# Interface edits in a nanobody designed against hypoxia-inducible factor-proline dioxygenase

The site on hypoxia-inducible factor-proline dioxygenase posed a mixed chemical problem. Its β-strands presented aliphatic and aromatic side chains alongside backbone groups available for hydrogen bonding, while an arginine and a loop lysine added positive charge.

Target sequence: MVACYPGNGTGYVRHVDNPNGDGRCVTCIYYLNKDWDAKVSGGILRIFPEGKAQFADIEPKFDRLLFFWSDRRNPHEVQPAYATRYAITVWYFDADERAKAKEKYLTGEKGVRVELNKPNLVNKDV

Starting nanobody: ELQLVESGGGLVQAGGSLTVSCAASGRTDNIFLMGWSRQAPGKERELVAGILFNGATIYADSVKGRFTISRDNAKNTLYLQMNSLKPEDTAMYYCAAIRETDTGIILVEDMPYWGQGTQVTVSG

Modelled complex:
Amino acid sequence: MVACYPGNGTGYVRHVDNPNGDGRCVTCIYYLNKDWDAKVSGGILRIFPEGKAQFADIEPKFDRLLFFWSDRRNPHEVQPAYATRYAITVWYFDADERAKAKEKYLTGEKGVRVELNKPNLVNKDV
Amino acid sequence: ELQLVESGGGLVQAGGSLTVSCAASGRTDNIFLMGWSRQAPGKERELVAGILFNGATIYADSVKGRFTISRDNAKNTLYLQMNSLKPEDTAMYYCAAIRETDTGIILVEDMPYWGQGTQVTVSG
């Protein structure tokens, strides 16, 4: 997926790509931003690896290729960005987990959180 | 320790083909990613192609359609078939690898295992 993110001081709140077993095992991000200076433009990806006291900060630099586990091991956020930020995101799937996720969908269990075509009434979960 | 040795570099005419190989030895289990990077004189090292543990492949735009990465798990050998070579493909070609980690956070530019490189020179 190729994405263009506007640089209006927006970020992306801390989240997990695959918190509930949807089959995604590896997140791959390829950054396209020439001459990016995070001190000026922000947009740093901050990853908070589970069980670690430290976080990893990754600038969205041109020609940078990043991988990380997609599940709850890697909560992450994008800090506010002040320039347009381009990235390609690809997810690689674990075959067994993906098959189990499709089975839950067909048996109705996936619908617990999917039944929310309406705005969630709960806290800010994205 | 995981060790990587490249071979197969050489001089080739523009439009020609060449295959470079990377033999892996030592601790070859649990390799997350193997790939080829190249560095031309006066330029930064760039990723050319990579192959993930599940066989998925990645190519730089500059080589898509011309280069093919493959891996022979029985021989622990990584290959890069290079077709339709151009003078701008002239570079030292390095094999690189990384083993799985608990976080899985990997920047390709920071891969810990590198070979010594094999020179590919494209004339014409």

Structures and outcomes alike were computed rather than measured, with each effect judged by comparing predicted interfaces. Residues were numbered sequentially along each chain, without an antibody numbering scheme.

In the starting model, the binder's first two recognition loops, CDR1 and CDR2, covered a patch around target Val26, Phe67 and Tyr92. CDR3 paired with the backbone of target Leu65 and Phe67 and formed salt bridges to target Lys52 and Arg64. Each step was made on, and compared with, the best design so far, called the parent sequence.

Step 1. Editing binder phenylalanine 32 to tyrosine and valine 108 to threonine gave a large predicted loss. Phe32 had rested against target Val26, Phe67 and Trp69, while Val108 had contacted target Leu65 and Phe67 and shared a backbone hydrogen bond with Leu65. The variant could not be placed reliably on the target. Both edits brought a hydroxyl to a nonpolar contact, a plausible cost, and both were discarded.

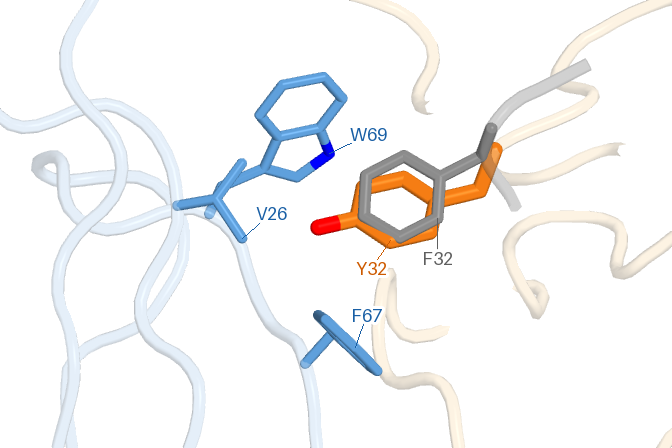
Binder phenylalanine 32 to tyrosine, with the old side chain gray, the new one orange, and target Val26, Phe67 and Trp69 blue. These views use one predicted model apiece and draw its polar contacts as dashes; the text counts only contacts that most of the models share.

Step 2. With phenylalanine 53 to leucine and leucine 107 to methionine, the binder came out far behind in the prediction. Phe53 had touched target Val26, and Leu107 had lain against target Arg64 and Leu66. No dependable binding geometry emerged, and the parent sequence stood. Both replacements were hydrophobic, suggesting that shape mattered at one or both positions.

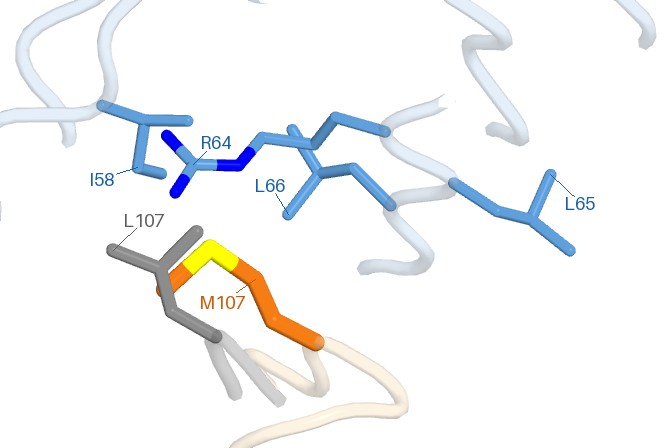
Binder leucine 107 to methionine, with target Ile58, Arg64, Leu65 and Leu66.

Step 3. The binder edits asparagine 54 to phenylalanine and glutamate 100 to aspartate were computed to be about neutral together. Phe54 settled against target Tyr92, which Asn54 had only grazed, and Asp100 met target Trp69, whereas Glu100 had lacked a consistent partner. However, binder Phe53 lost contact with target Val26. These changes may have offset one another, and neither edit was kept.

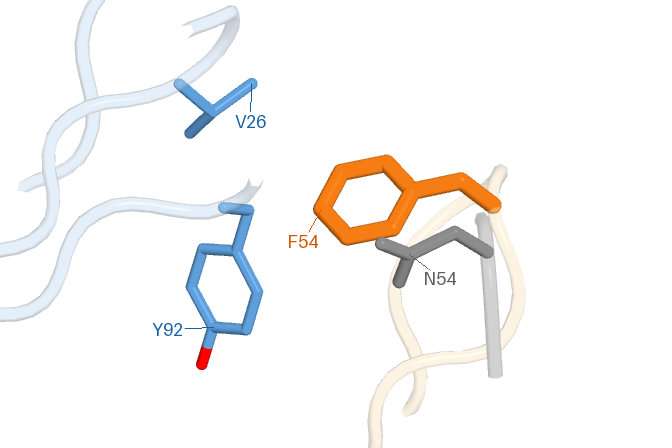
Binder asparagine 54 to phenylalanine, with target Val26 and Tyr92.

Step 4. Changing aspartate 110 to asparagine and proline 112 to aspartate in CDR3 produced a predicted gain. Neither position engaged the target steadily before or after, although binder Phe53 acquired a contact with target Trp69. An indirect effect on loop shape was possible, but the contacts did not establish a cause. Both edits entered the parent sequence.

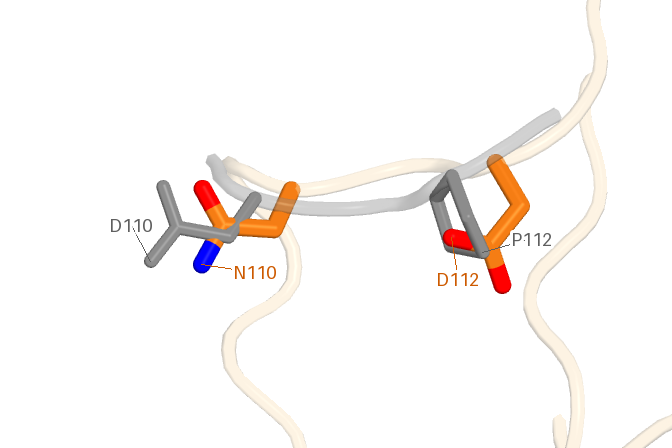
Binder aspartate 110 to asparagine and proline 112 to aspartate, with no target residue near enough to be drawn.

Step 5. The single CDR3 edit glutamate 100 to leucine was computed to be favorable and was carried forward. In this parent sequence Glu100 lay against target Trp69, and leucine did likewise. A nonpolar side chain probably suited the indole ring better than a carboxylate, which is costly to shield from water. Elsewhere, binder Ile58 reached target Tyr92, and binder Phe32 lost contact with Trp69.

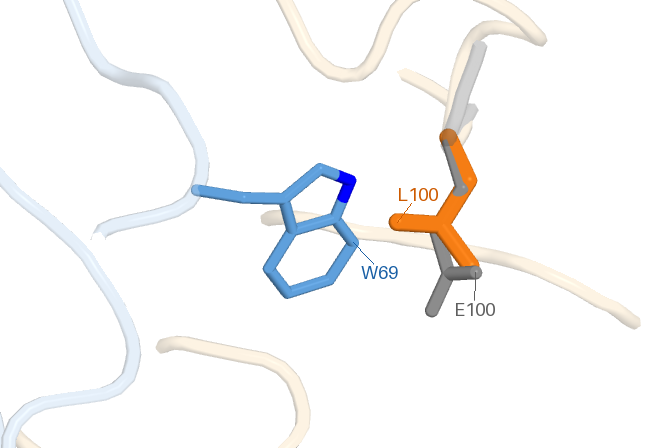
Binder glutamate 100 to leucine, with target Trp69.

Step 6. Threonine 103 to serine and glutamate 109 to asparagine, both in CDR3, brought a large predicted loss and were dropped. Thr103 had contacted target Pro49 and hydrogen-bonded through its backbone to target Asn74, while Glu109 had lain along target Arg64 in a salt bridge. The variant's placement was uncertain. Removal of the methyl group, the charge or both could have been responsible.

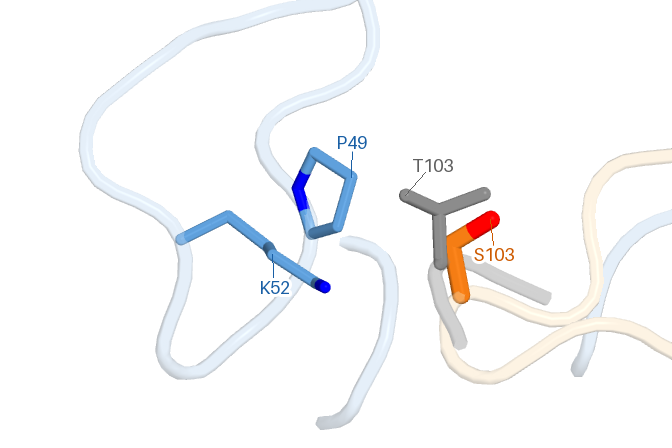
Binder threonine 103 to serine, with target Pro49 and Lys52.

Step 7. The CDR2 pair leucine 52 to phenylalanine and asparagine 54 to tyrosine was computed to be strongly unfavorable. Leu52 had fitted against target Phe67 and Tyr92, and Asn54 had hydrogen-bonded to the backbone of target Phe93. Two added rings may have crowded this region, though there was no reliable model of the complex to show it. The parent sequence was retained.

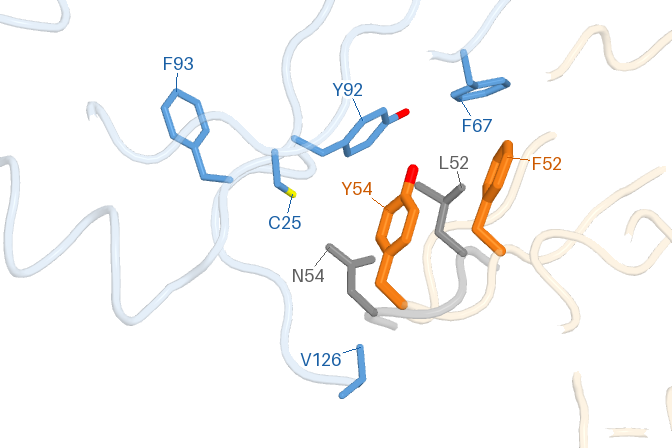
Binder asparagine 54 to tyrosine and leucine 52 to phenylalanine, with target Cys25, Phe67, Tyr92, Phe93 and Val126.

Step 8. A binder carrying threonine 28 to isoleucine and asparagine 54 to phenylalanine came out ahead in the prediction and became the parent sequence. Position 54 traded its hydrogen bond to target Phe93 for packing against target Val26 and Tyr92. Binder Phe32 and Phe53 both gave up Val26, and Phe53 also left target Trp69. Position 28 had no stable target contact in either form. The new ring offered the more visible explanation, but it was never tested alone and had been part of a neutral pair in step 3.

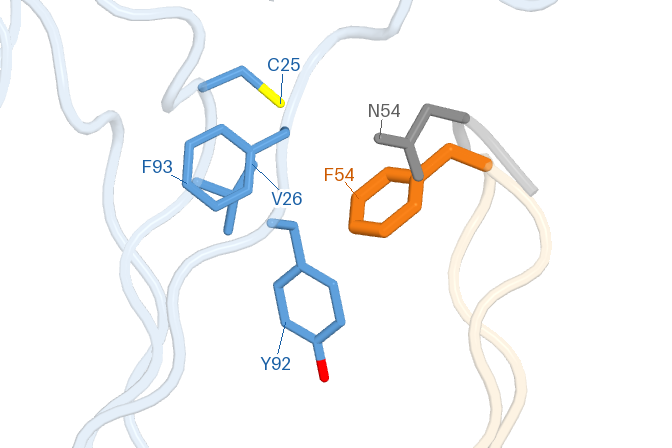
Binder asparagine 54 to phenylalanine, with target Cys25, Val26, Tyr92 and Phe93.

Step 9. Binder asparagine 30 to leucine, combined with glutamate 109 to serine, led to a large predicted loss, and neither was kept. Position 30 had no lasting target partner before or after, whereas Ser109 forfeited the salt bridge to target Arg64. Binder Thr103 also lost its bond to target Asn74, and binder Ile106 its packing against target Phe67. New contacts from binder Phe53 to target Trp69 and binder Ile105 to target Pro49 apparently did not compensate. The missing charge may have loosened CDR3.

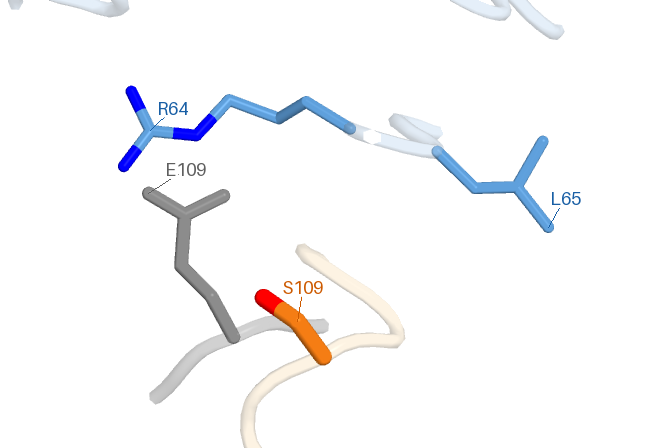
Binder glutamate 109 to serine, with target Arg64 and Leu65.

Step 10. On its own, leucine 107 to aspartate put the binder far behind in the prediction. Asp107 formed a salt bridge with target Arg64 in place of leucine's packing against target Arg64 and Leu66. Binder Leu33 and Phe53 gained contacts with target Phe67 and Trp69, respectively. Nonpolar coverage of this strand seemed to be worth more than another charge pair, and leucine stayed.

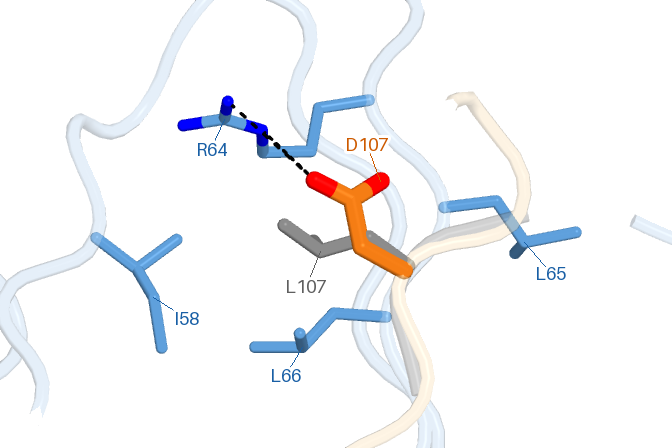
Binder leucine 107 to aspartate, with target Ile58, Arg64, Leu65 and Leu66.

Step 11. Changing binder leucine 52 to lysine was computed to be highly unfavorable, so the parent sequence stood. Leucine had sat against target Phe67 and Tyr92, but the lysine variant found no well-defined position on the target. This aromatic patch probably accommodated a compact hydrocarbon better than a long, charged side chain.

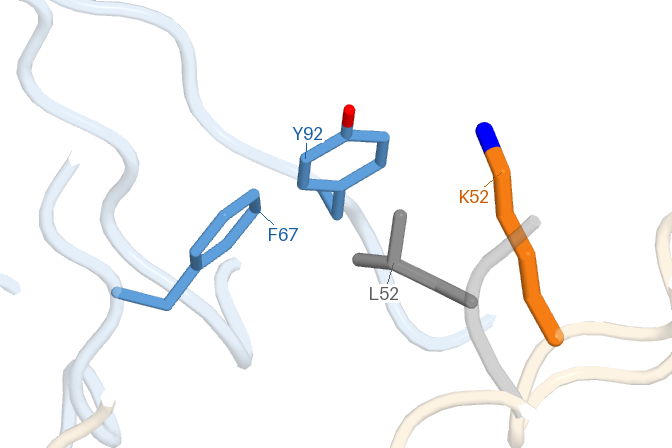
Binder leucine 52 to lysine, with target Phe67 and Tyr92.

Step 12. Aspartate 102 to methionine in CDR3 gave a predicted loss and was set aside. The salt bridge to target Lys52 disappeared, and methionine only brushed target Trp69. Binder Phe53 gained contact with Trp69, while binder Ile106 stopped packing against target Phe67. The edit appeared to exchange a useful charge pair for very little hydrophobic contact.

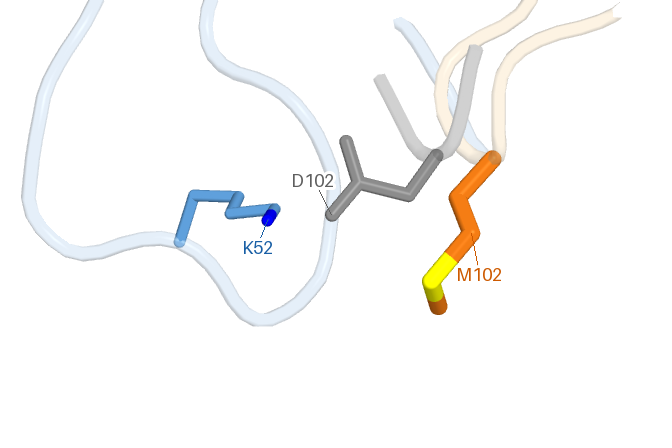
Binder aspartate 102 to methionine, with target Lys52.

Step 13. With isoleucine 106 to leucine, the binder came out behind in the prediction. The backbone hydrogen bond to target Phe67 survived, but packing against that residue did not, although binder Leu107 picked up target Ile58. Isoleucine branches closer to the backbone, which may have suited both the strand pairing and the neighboring ring. It was retained.

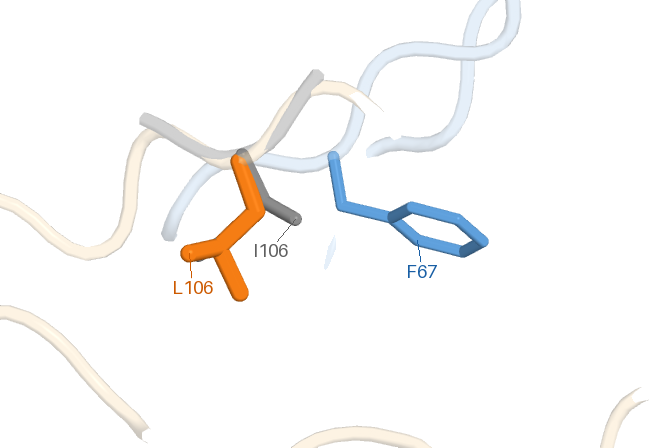
Binder isoleucine 106 to leucine, with target Phe67.

Step 14. Together, the CDR3 edits threonine 103 to serine and glutamate 109 to aspartate were computed to be strongly unfavorable and were not adopted. Ser103 still touched target Pro49 but lost the backbone hydrogen bond to target Asn74. Asp109 kept the salt bridge and lay against target Arg64, while binder Leu33 and Phe53 reached target Phe67 and Trp69, respectively. The smaller side chains may have shifted the loop, but the contacts did not fully explain so large a loss.

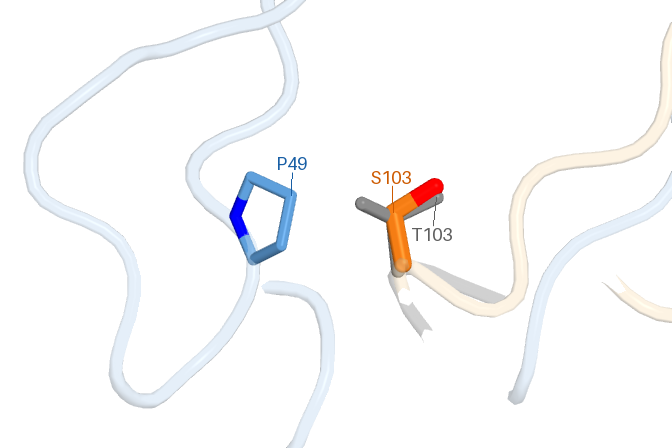
Binder threonine 103 to serine, with target Pro49.

Step 15. Editing binder leucine 52 to tryptophan resulted in a large predicted loss, leaving the parent sequence unchanged. Leucine's fit against target Phe67 and Tyr92 gave way to a complex that could not be modelled with confidence. As with phenylalanine and lysine, the replacement was larger than leucine, consistent with limited room at this position.

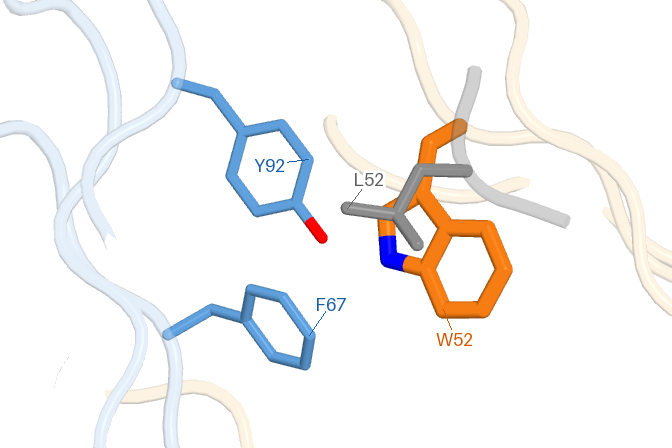
Binder leucine 52 to tryptophan, with target Phe67 and Tyr92.

The best design overall came from step 8 and finished far ahead of the start in the prediction, with a confidently modelled interface. It carried threonine 28 to isoleucine, asparagine 54 to phenylalanine, glutamate 100 to leucine, aspartate 110 to asparagine and proline 112 to aspartate.

Final nanobody: ELQLVESGGGLVQAGGSLTVSCAASGRIDNIFLMGWSRQAPGKERELVAGILFFGATIYADSVKGRFTISRDNAKNTLYLQMNSLKPEDTAMYYCAAIRLTDTGIILVENMDYWGQGTQVTVSG

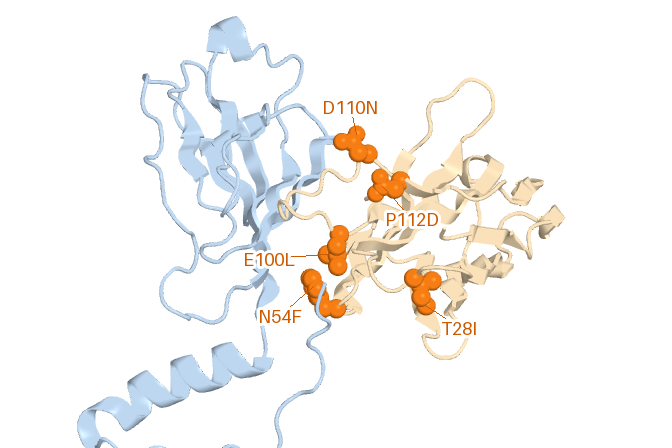
The final complex, with the target pale blue, the binder pale orange and side chains that differ from the start as orange spheres.

Overall, the predictions favored a CDR3 that paired with the target strand at Leu65 and Phe67 and covered it with the branched hydrophobic side chains of binder Ile106, Leu107 and Val108. Around this core, they favored binder Asp102 opposite target Lys52 and leucine at binder position 100. Evidence from paired edits also supported binder Glu109 at target Arg64 and binder Thr103 at target Pro49. On the aromatic patch, the preferred arrangement placed binder Leu52 against target Phe67 and Tyr92 and, less certainly, binder Phe32 on target Phe67 and binder Phe54 on target Val26 and Tyr92. The predictions argued against enlarging or charging binder position 52, trading nonpolar packing at 107 for a salt bridge, removing the acids that met the target's positive charges, and assuming that conservative swaps at the interface would be harmless.